Designing a nanobody against Bacteroidota flagellar motor protein MotB

Target sequence: MQDTKLLFFFFLTGSMFTLQAQKMNAPSSQADKPIDIIKVYEMVVAEGYESSQIFETLATENFYLSNFEEAKKWFEKLFALNPNPEPLAYYRYAKSLEALKDLEKANQYLALYNSKLNK

Starting nanobody, numbered sequentially along the chain: QVQLVETGGGLVQPGGSLRLSCTASGFTFDIFLMTWYRQAPGKQRELVAVIFTPIDYTNYTDSVRGRFTISRDNTKNMVYLQMNSLKPEDTAVYYCNVYGSDSWGQGTQVTVSS

This is the structural model for those sequences.
């Protein structure tokens, strides 16, 4: 199995986070049913294609939908595959844990997030 | 840096067909979710079709399902949108992109007018 996460780094520019935040703020579908990106990427993972970008997208999309159990699952897969993702991944993971009442681990990851912001 | 160029738009009567093309540089399509979006005047840009390769997994919004077909040609690093049975409500600027990118090309205008 090829490790595809290196190719997704071309895909990962900071622009992605901006688009995901905009999607959370503007979910107005007219009468047309939108494409469910979480379902698409879950199918992709079920077919055996894994990368840090796929896991990060699944984690972030679930996080903004307040699906914190699912967000936690995908962040944990992200960290297992990529030991040094973008700092916001630590923050969103910590907030997911906080929502799930795992406060000790949430504080651990908030500290990691803050350490990534300091030089 | 990803660069995307959309072509193939034009003016067509209702019921007609167009084939849009998207050329990408700076990466290969093999592991990305490639997309077509459209933006009608005064509306937000909306995702209408996706393809994940190499398995040709595709999905569509309900308004275009059965009429539009997304596809790709790996040898030419191109993605296509075949649009059949076009309706006036399909009038929009069409954009291709890699899912999650906020870097957009100029798009290609599709106008369906009786």
């Amino acid at each position: 199995m090829q490790d595809t996460k290196l190719l997704f780094f071309f895909f990962l520019t900071g622009s992605m986070f901006t688009l995901q935040a905009q999607k959370m703020n503007a979910p107005s579908s007219q009468a047309d049913k939108p494409i469910d990106i979480i379902k698409v990427y879950e199918m992709v993972v079920a077919e055996g294609y894994e990368s840090s970008q796929i896991f990060e997208t699944l984690a972030t999309e679930n996080f903004y939908l307040s699906n914190f159990e699912e967000a936690k699952k995908w962040f944990e897969k992200l960290f297992a595959l990529n030991p040094n993702p973008e700092p916001l991944a630590y923050y969103r993971y910590a907030k997911s844990l906080e929502a799930l009442k795992d406060l000790e681990k949430a504080n651990q990851y908030l500290a990691l997030y803050n350490s990534k912001l300091n030089k | 840096q990803v660069q995307l160029v959309e072509t193939g738009g034009g003016l067509v009567q209702p019921g007609g067909s167009l084939r849009l093309s998207c050329t990408a540089s700076g990466f290969t399509f093999d592991i990305f979710l490639m997309t077509w979006y459209r933006q009608a005047p005064g509306k937000q840009r909306e995702l209408v079709a996706v393809i994940f390769t190499p398995i040709d997994y595709t999905n569509y919004t309900d308004s275009v399902r059965g009429r539009f077909t997304i596809s790709r040609d790996n040898t030419k690093n191109m993605v296509y949108l075949q649009m059949n049975s076009l309706k006036p409500e399909d009038t929009a600027v069409y954009y291709c992109n890699v899912y999650g990118s906020d870097s957009w090309g100029q798009g290609t205008q599709v106008t369906v007018s009786s």

All structures and binding outcomes here are computed predictions, not experimental measurements.

1. What follows from replacing V with Y at position 50 in CDR2 and G with Y at position 100 in CDR3? Computed binding goes down. Y50 keeps target I35 and adds V40, while Y100 hydrogen-bonds to target T57. However, the binder shifts, and its L33 trades target V40 and Y41 for I35. The added bulk may displace better packing.

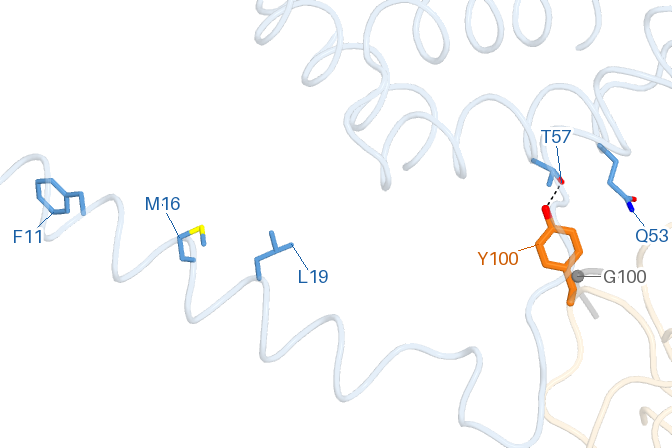
G to Y at position 100, old side chain gray and new orange, with target residues including Q53 and T57 in blue. Only one of the repeated predictions is pictured each time, with dashes for its possible hydrogen bonds; only those that persist from model to model count as bonds in the text.

2. How do two CDR1 replacements fare, I to Y at position 31 and L to Y at position 33? They are predicted to weaken binding greatly, and the complex cannot be modelled reliably. Binder I31 has no stable contact, whereas L33 rests against target V40 and Y41. Crowding at 33 is a plausible but unproven cause.

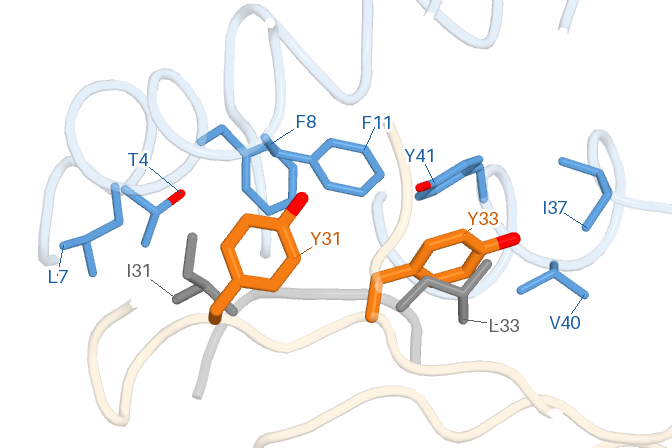
I to Y at position 31 and L to Y at position 33, overlaid on the earlier pose, with target I37, V40 and Y41.

3. What about V to R at position 98 and S to Y at position 101, both in CDR3? The variant scores about level with the working design, still the starting sequence. The pose moves, but neither position holds onto the target before or after.

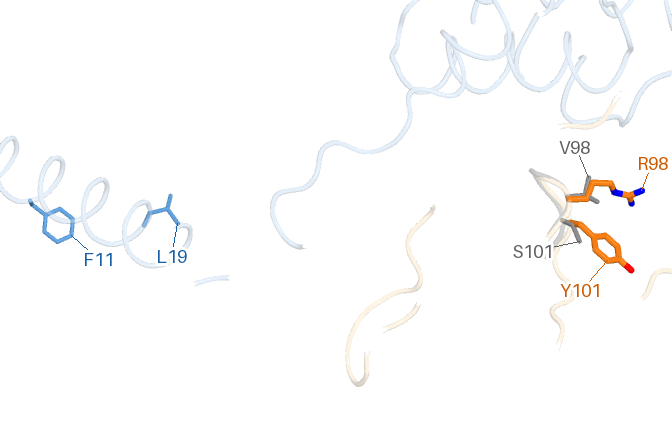
V to R at position 98 and S to Y at position 101, with target F11 and L19.

4. What is the effect of F to Y at position 32 in CDR1 with D to L at position 102 in CDR3? Computed binding hardly changes. Binder Y32 now grazes target Q53, and L102 gives up the aspartate's faint contact with target T18. Such marginal contacts seem to matter little.

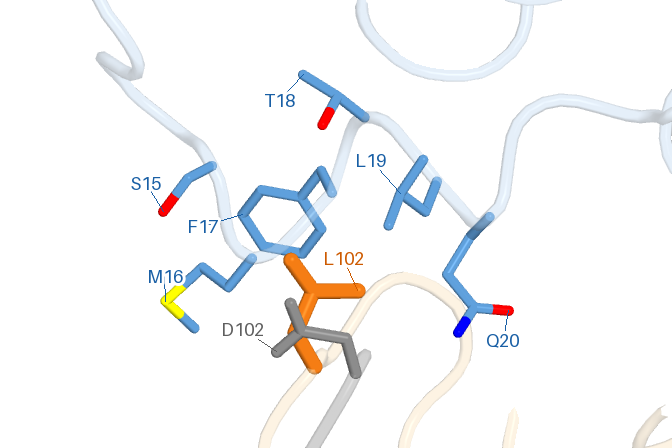
D to L at position 102, with target residues S15 through Q20.

5. How does CDR2 take T to E at position 58 and N to V at position 59? The predicted effect is positive, and this variant becomes the working design. Position 58 makes no lasting contact either way. Where the polar N59 meets target I35, V59 meets both I35 and V40. A nonpolar side chain suits that greasy surface and may explain the gain, though the replacements are not tested separately. The shifted pose also brings binder D62 near the like-charged target D32.

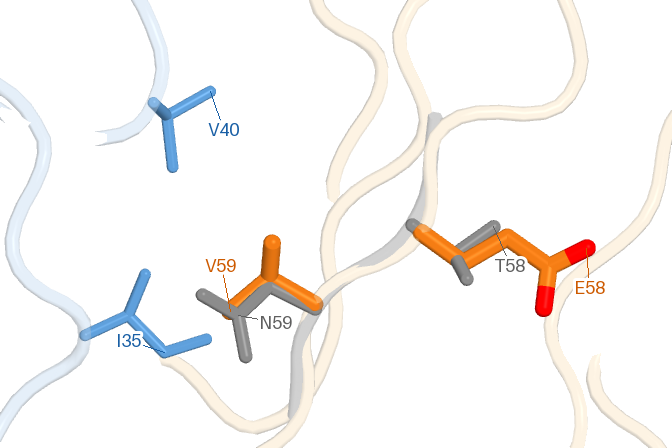
T to E at position 58 and N to V at position 59, with target I35 and V40 and the old binder overlaid on the new pose.

6. What does Y to L at position 99 in CDR3 do? The variant is inferior by the score. Binder Y99 lies against target I37 and T57 and hydrogen-bonds to E61. Leucine keeps I37 and touches Y41, but loses T57 and the hydrogen bond, and CDR2 sheds some packing. Tyrosine's reach and hydroxyl probably both help.

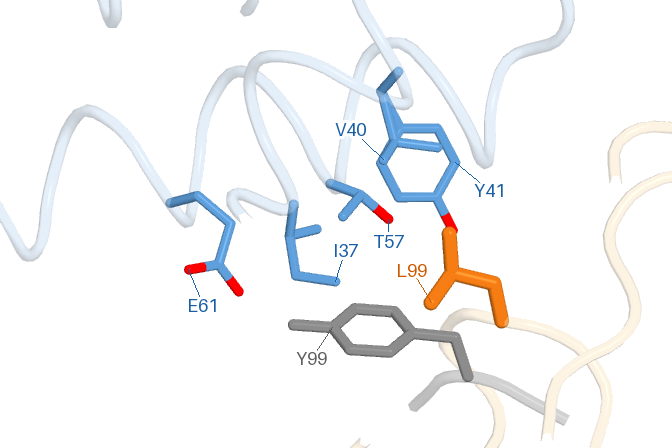
Y to L at position 99, with target I37, Y41, T57 and E61.

7. What comes of I to L at position 31 in CDR1? Predicted binding stays about the same, so the working design keeps isoleucine. Leucine reaches target Y49, which isoleucine does not steadily touch in this design, but the new contact brings no clear benefit.

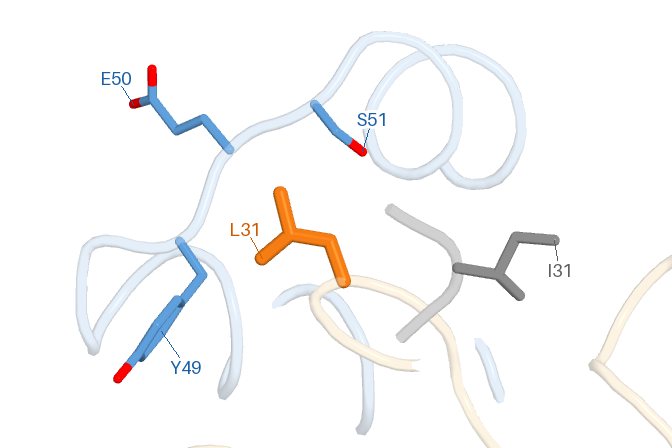
I to L at position 31, with target Y49, E50 and S51 and the old binder overlaid on the new pose.

8. How does D to N at position 30 in CDR1 combine with F to S at position 52 in CDR2? The pair scores below the working design. Position 30 stays out of steady contact. The F52 ring sits against target V44 and Y49, while the small, polar serine only brushes V40 and V44. Binder T61 also loses its hydrogen bond to target D32. The missing ring is the likelier cause.

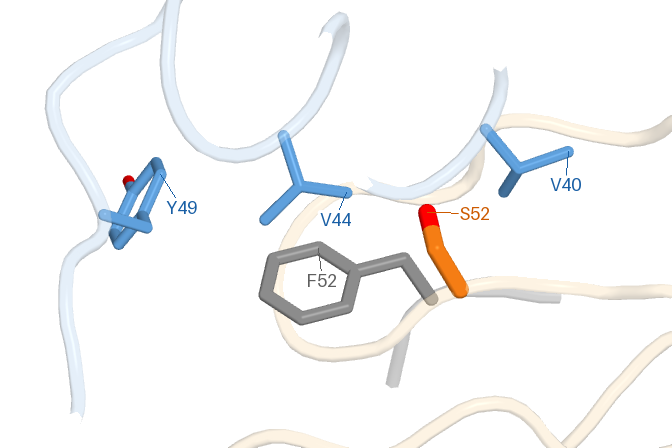
F to S at position 52, with target V40, V44 and Y49.

9. What happens with L to F at position 33 in CDR1 and Y to N at position 57 in CDR2? Computed binding goes down sharply, and no dependable pose emerges. In the working design, L33 covers target V40 and Y41, and Y57 covers V40 and M43. Both replacements alter packing on the same hydrophobic helix face, so either could be responsible.

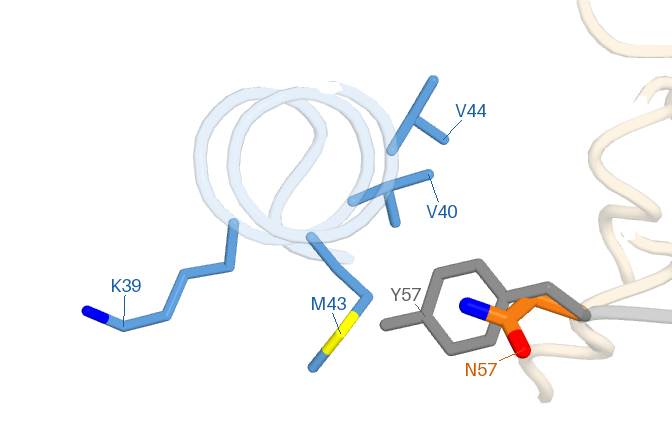
Y to N at position 57, overlaid on the earlier pose, with target K39, V40, M43 and V44.

10. What is the result of F to P at position 32 in CDR1? It is predicted to strengthen binding, and P32 joins the working design. Neither side chain makes steady target contact, but the neighbours gain: binder F29 now meets target Q53, and I31 meets Y49. Binder D62 also moves away from target D32. Proline restricts the backbone and may hold the loop in a more useful shape.

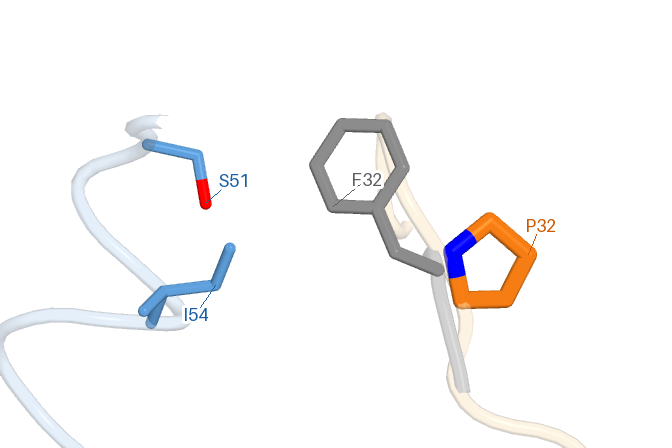
F to P at position 32, with target S51 and I54.

11. How does F to M at position 29 in CDR1 compare? The predicted effect is neutral, and F29 stays. Methionine leans on target Q53 just as phenylalanine does, suggesting that this contact does not need a ring.

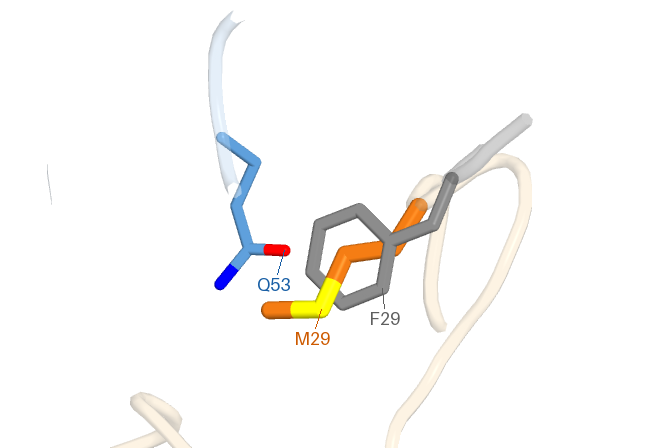
F to M at position 29, with target Q53.

12. What follows from Y to E at position 99 in CDR3? The variant scores below the working design. Tyrosine contacts target I37, Y41 and T57 and hydrogen-bonds to E61. Glutamate instead hydrogen-bonds to Y41 and S51 and touches I54. In the altered pose, binder F29, L33 and L47 lose their respective contacts with target Q53, V40 and I37. A carboxylate seems a poor match for a site with both nonpolar surface and the acidic E61.

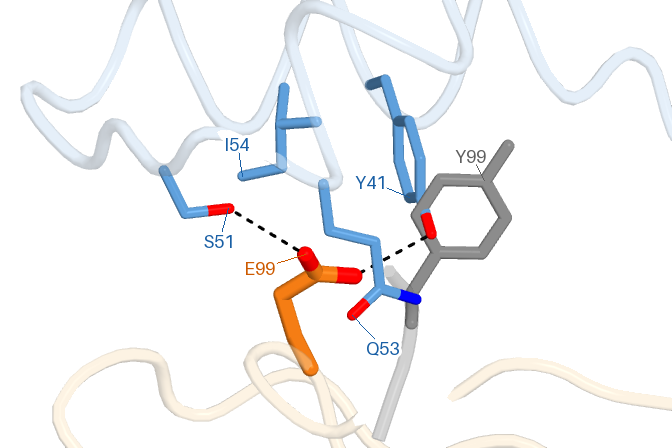
Y to E at position 99, with target Y41, S51, Q53 and I54 and the old binder overlaid on the new pose.

13. What about I to L at position 31 in CDR1, this time with S to L at position 101 in CDR3? The variant is superior by the score, and both replacements are carried forward. Binder I31 now touches target Y49 and S51, and leucine extends this to E50 and I54. Position 101 remains without stable contact. Leucine at 31 makes no predicted difference in variant 7, so P32 may have positioned it better, although a contribution from L101 cannot be excluded.

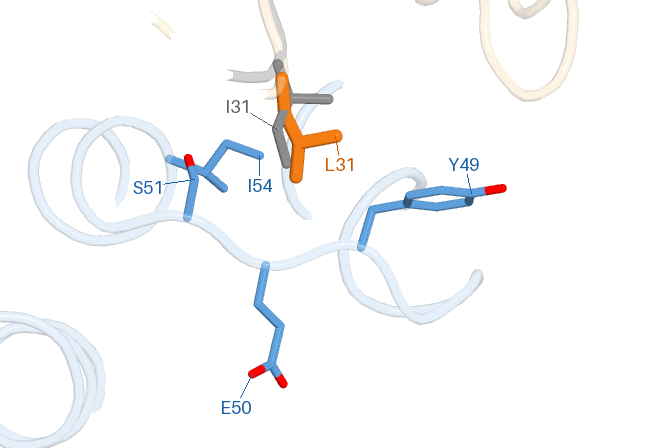
I to L at position 31, with target Y49, E50, S51 and I54.

14. How do L to I at position 33 in CDR1 and G to H at position 100 in CDR3 perform? The predicted effect is strongly negative. Binder I33 keeps target Y41 but exchanges V40 for V44, and H100 adds contact with target T57. Meanwhile, binder L31 comes away from target Y49, E50 and I54. Isoleucine's branching near the backbone or the new bulk at 100 could be unseating CDR1.

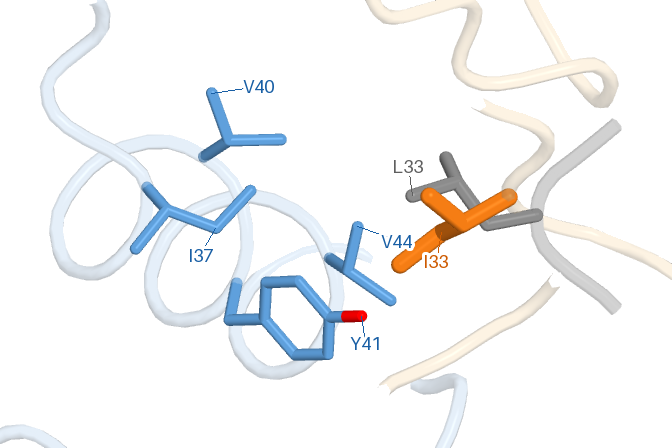
L to I at position 33, with target I37, V40, Y41 and V44.

15. What comes of D to H at position 30 in CDR1 and F to Y at position 52 in CDR2? The variant scores far below the working design. H30 loses the aspartate's light touch on target S51. Y52 keeps target V44 and Y49 and adds Y41 and I54, but the binder moves: its F29 leaves target Q53, and L31 leaves Y49 and E50. The extra hydroxyl may be hard to accommodate there.

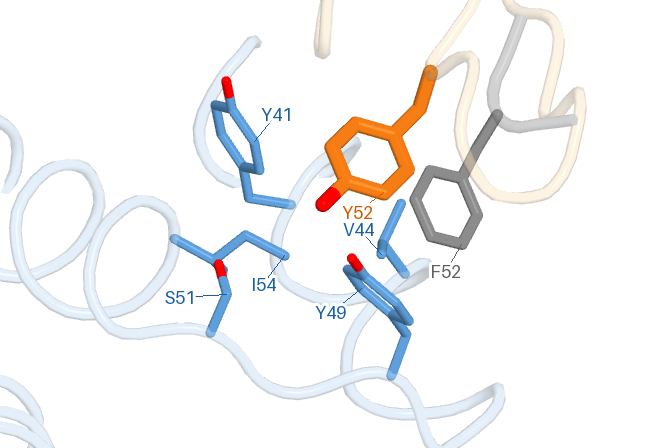
F to Y at position 52, with target Y41, V44, Y49, S51 and I54.

16. What happens when L to V at position 31 in CDR1 accompanies F to Y at position 52 in CDR2? Computed binding goes down steeply, leaving no trustworthy pose. The shorter valine may not span target Y49 to I54 as leucine does. Y52, replacing the ring against target V44 and Y49, is shared with variant 15 and so is also suspect, though never tested alone.

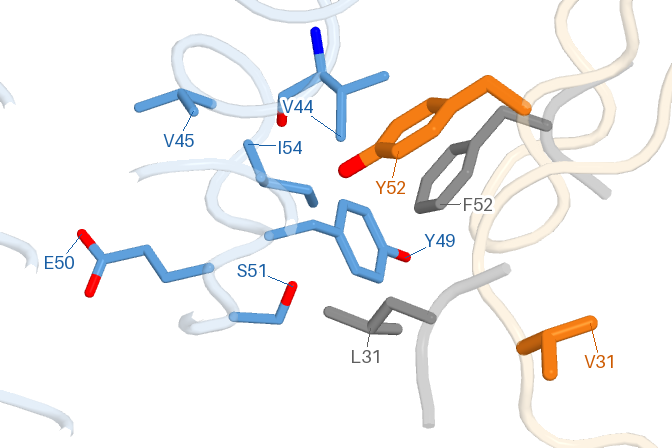
L to V at position 31 and F to Y at position 52, overlaid on the earlier pose, with target V44, Y49, S51 and I54.

The best design is variant 13, which carries the new residues L31, P32, E58, V59 and L101. It scores far above the start, and its interface is predicted with confidence.

Final sequence: QVQLVETGGGLVQPGGSLRLSCTASGFTFDLPLMTWYRQAPGKQRELVAVIFTPIDYEVYTDSVRGRFTISRDNTKNMVYLQMNSLKPEDTAVYYCNVYGLDSWGQGTQVTVSS

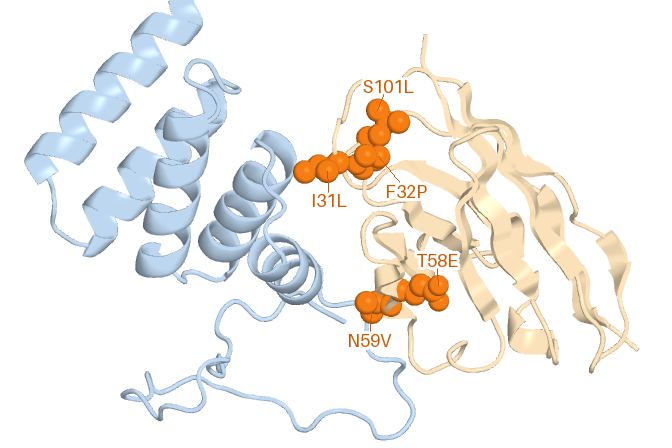
The whole final complex, target pale blue and binder pale orange, with side chains that differ from the start as orange spheres.

The predictions favor close nonpolar packing over target I35, I37, V40, Y41, M43, V44 and Y49. The binder supplies this through aliphatic L33, L47, V50, I55 and V59, together with the rings of F52, P54 and Y57. In CDR1, they favor proline at 32 beside leucine at 31, which reaches the target's Y49–S51 loop and I54. At binder position 99, tyrosine against target I37 and T57 is preferred to leucine or glutamate. Framework residues T61, D62 and S63 provide a polar anchor by hydrogen-bonding to target D32.

The predictions argue against replacing binder L33 or F52, even with close relatives, and against large side chains at 50 or 100, although all this evidence comes from paired replacements. Above all, they disfavor new contacts that come at the cost of established packing around target V40 and Y49.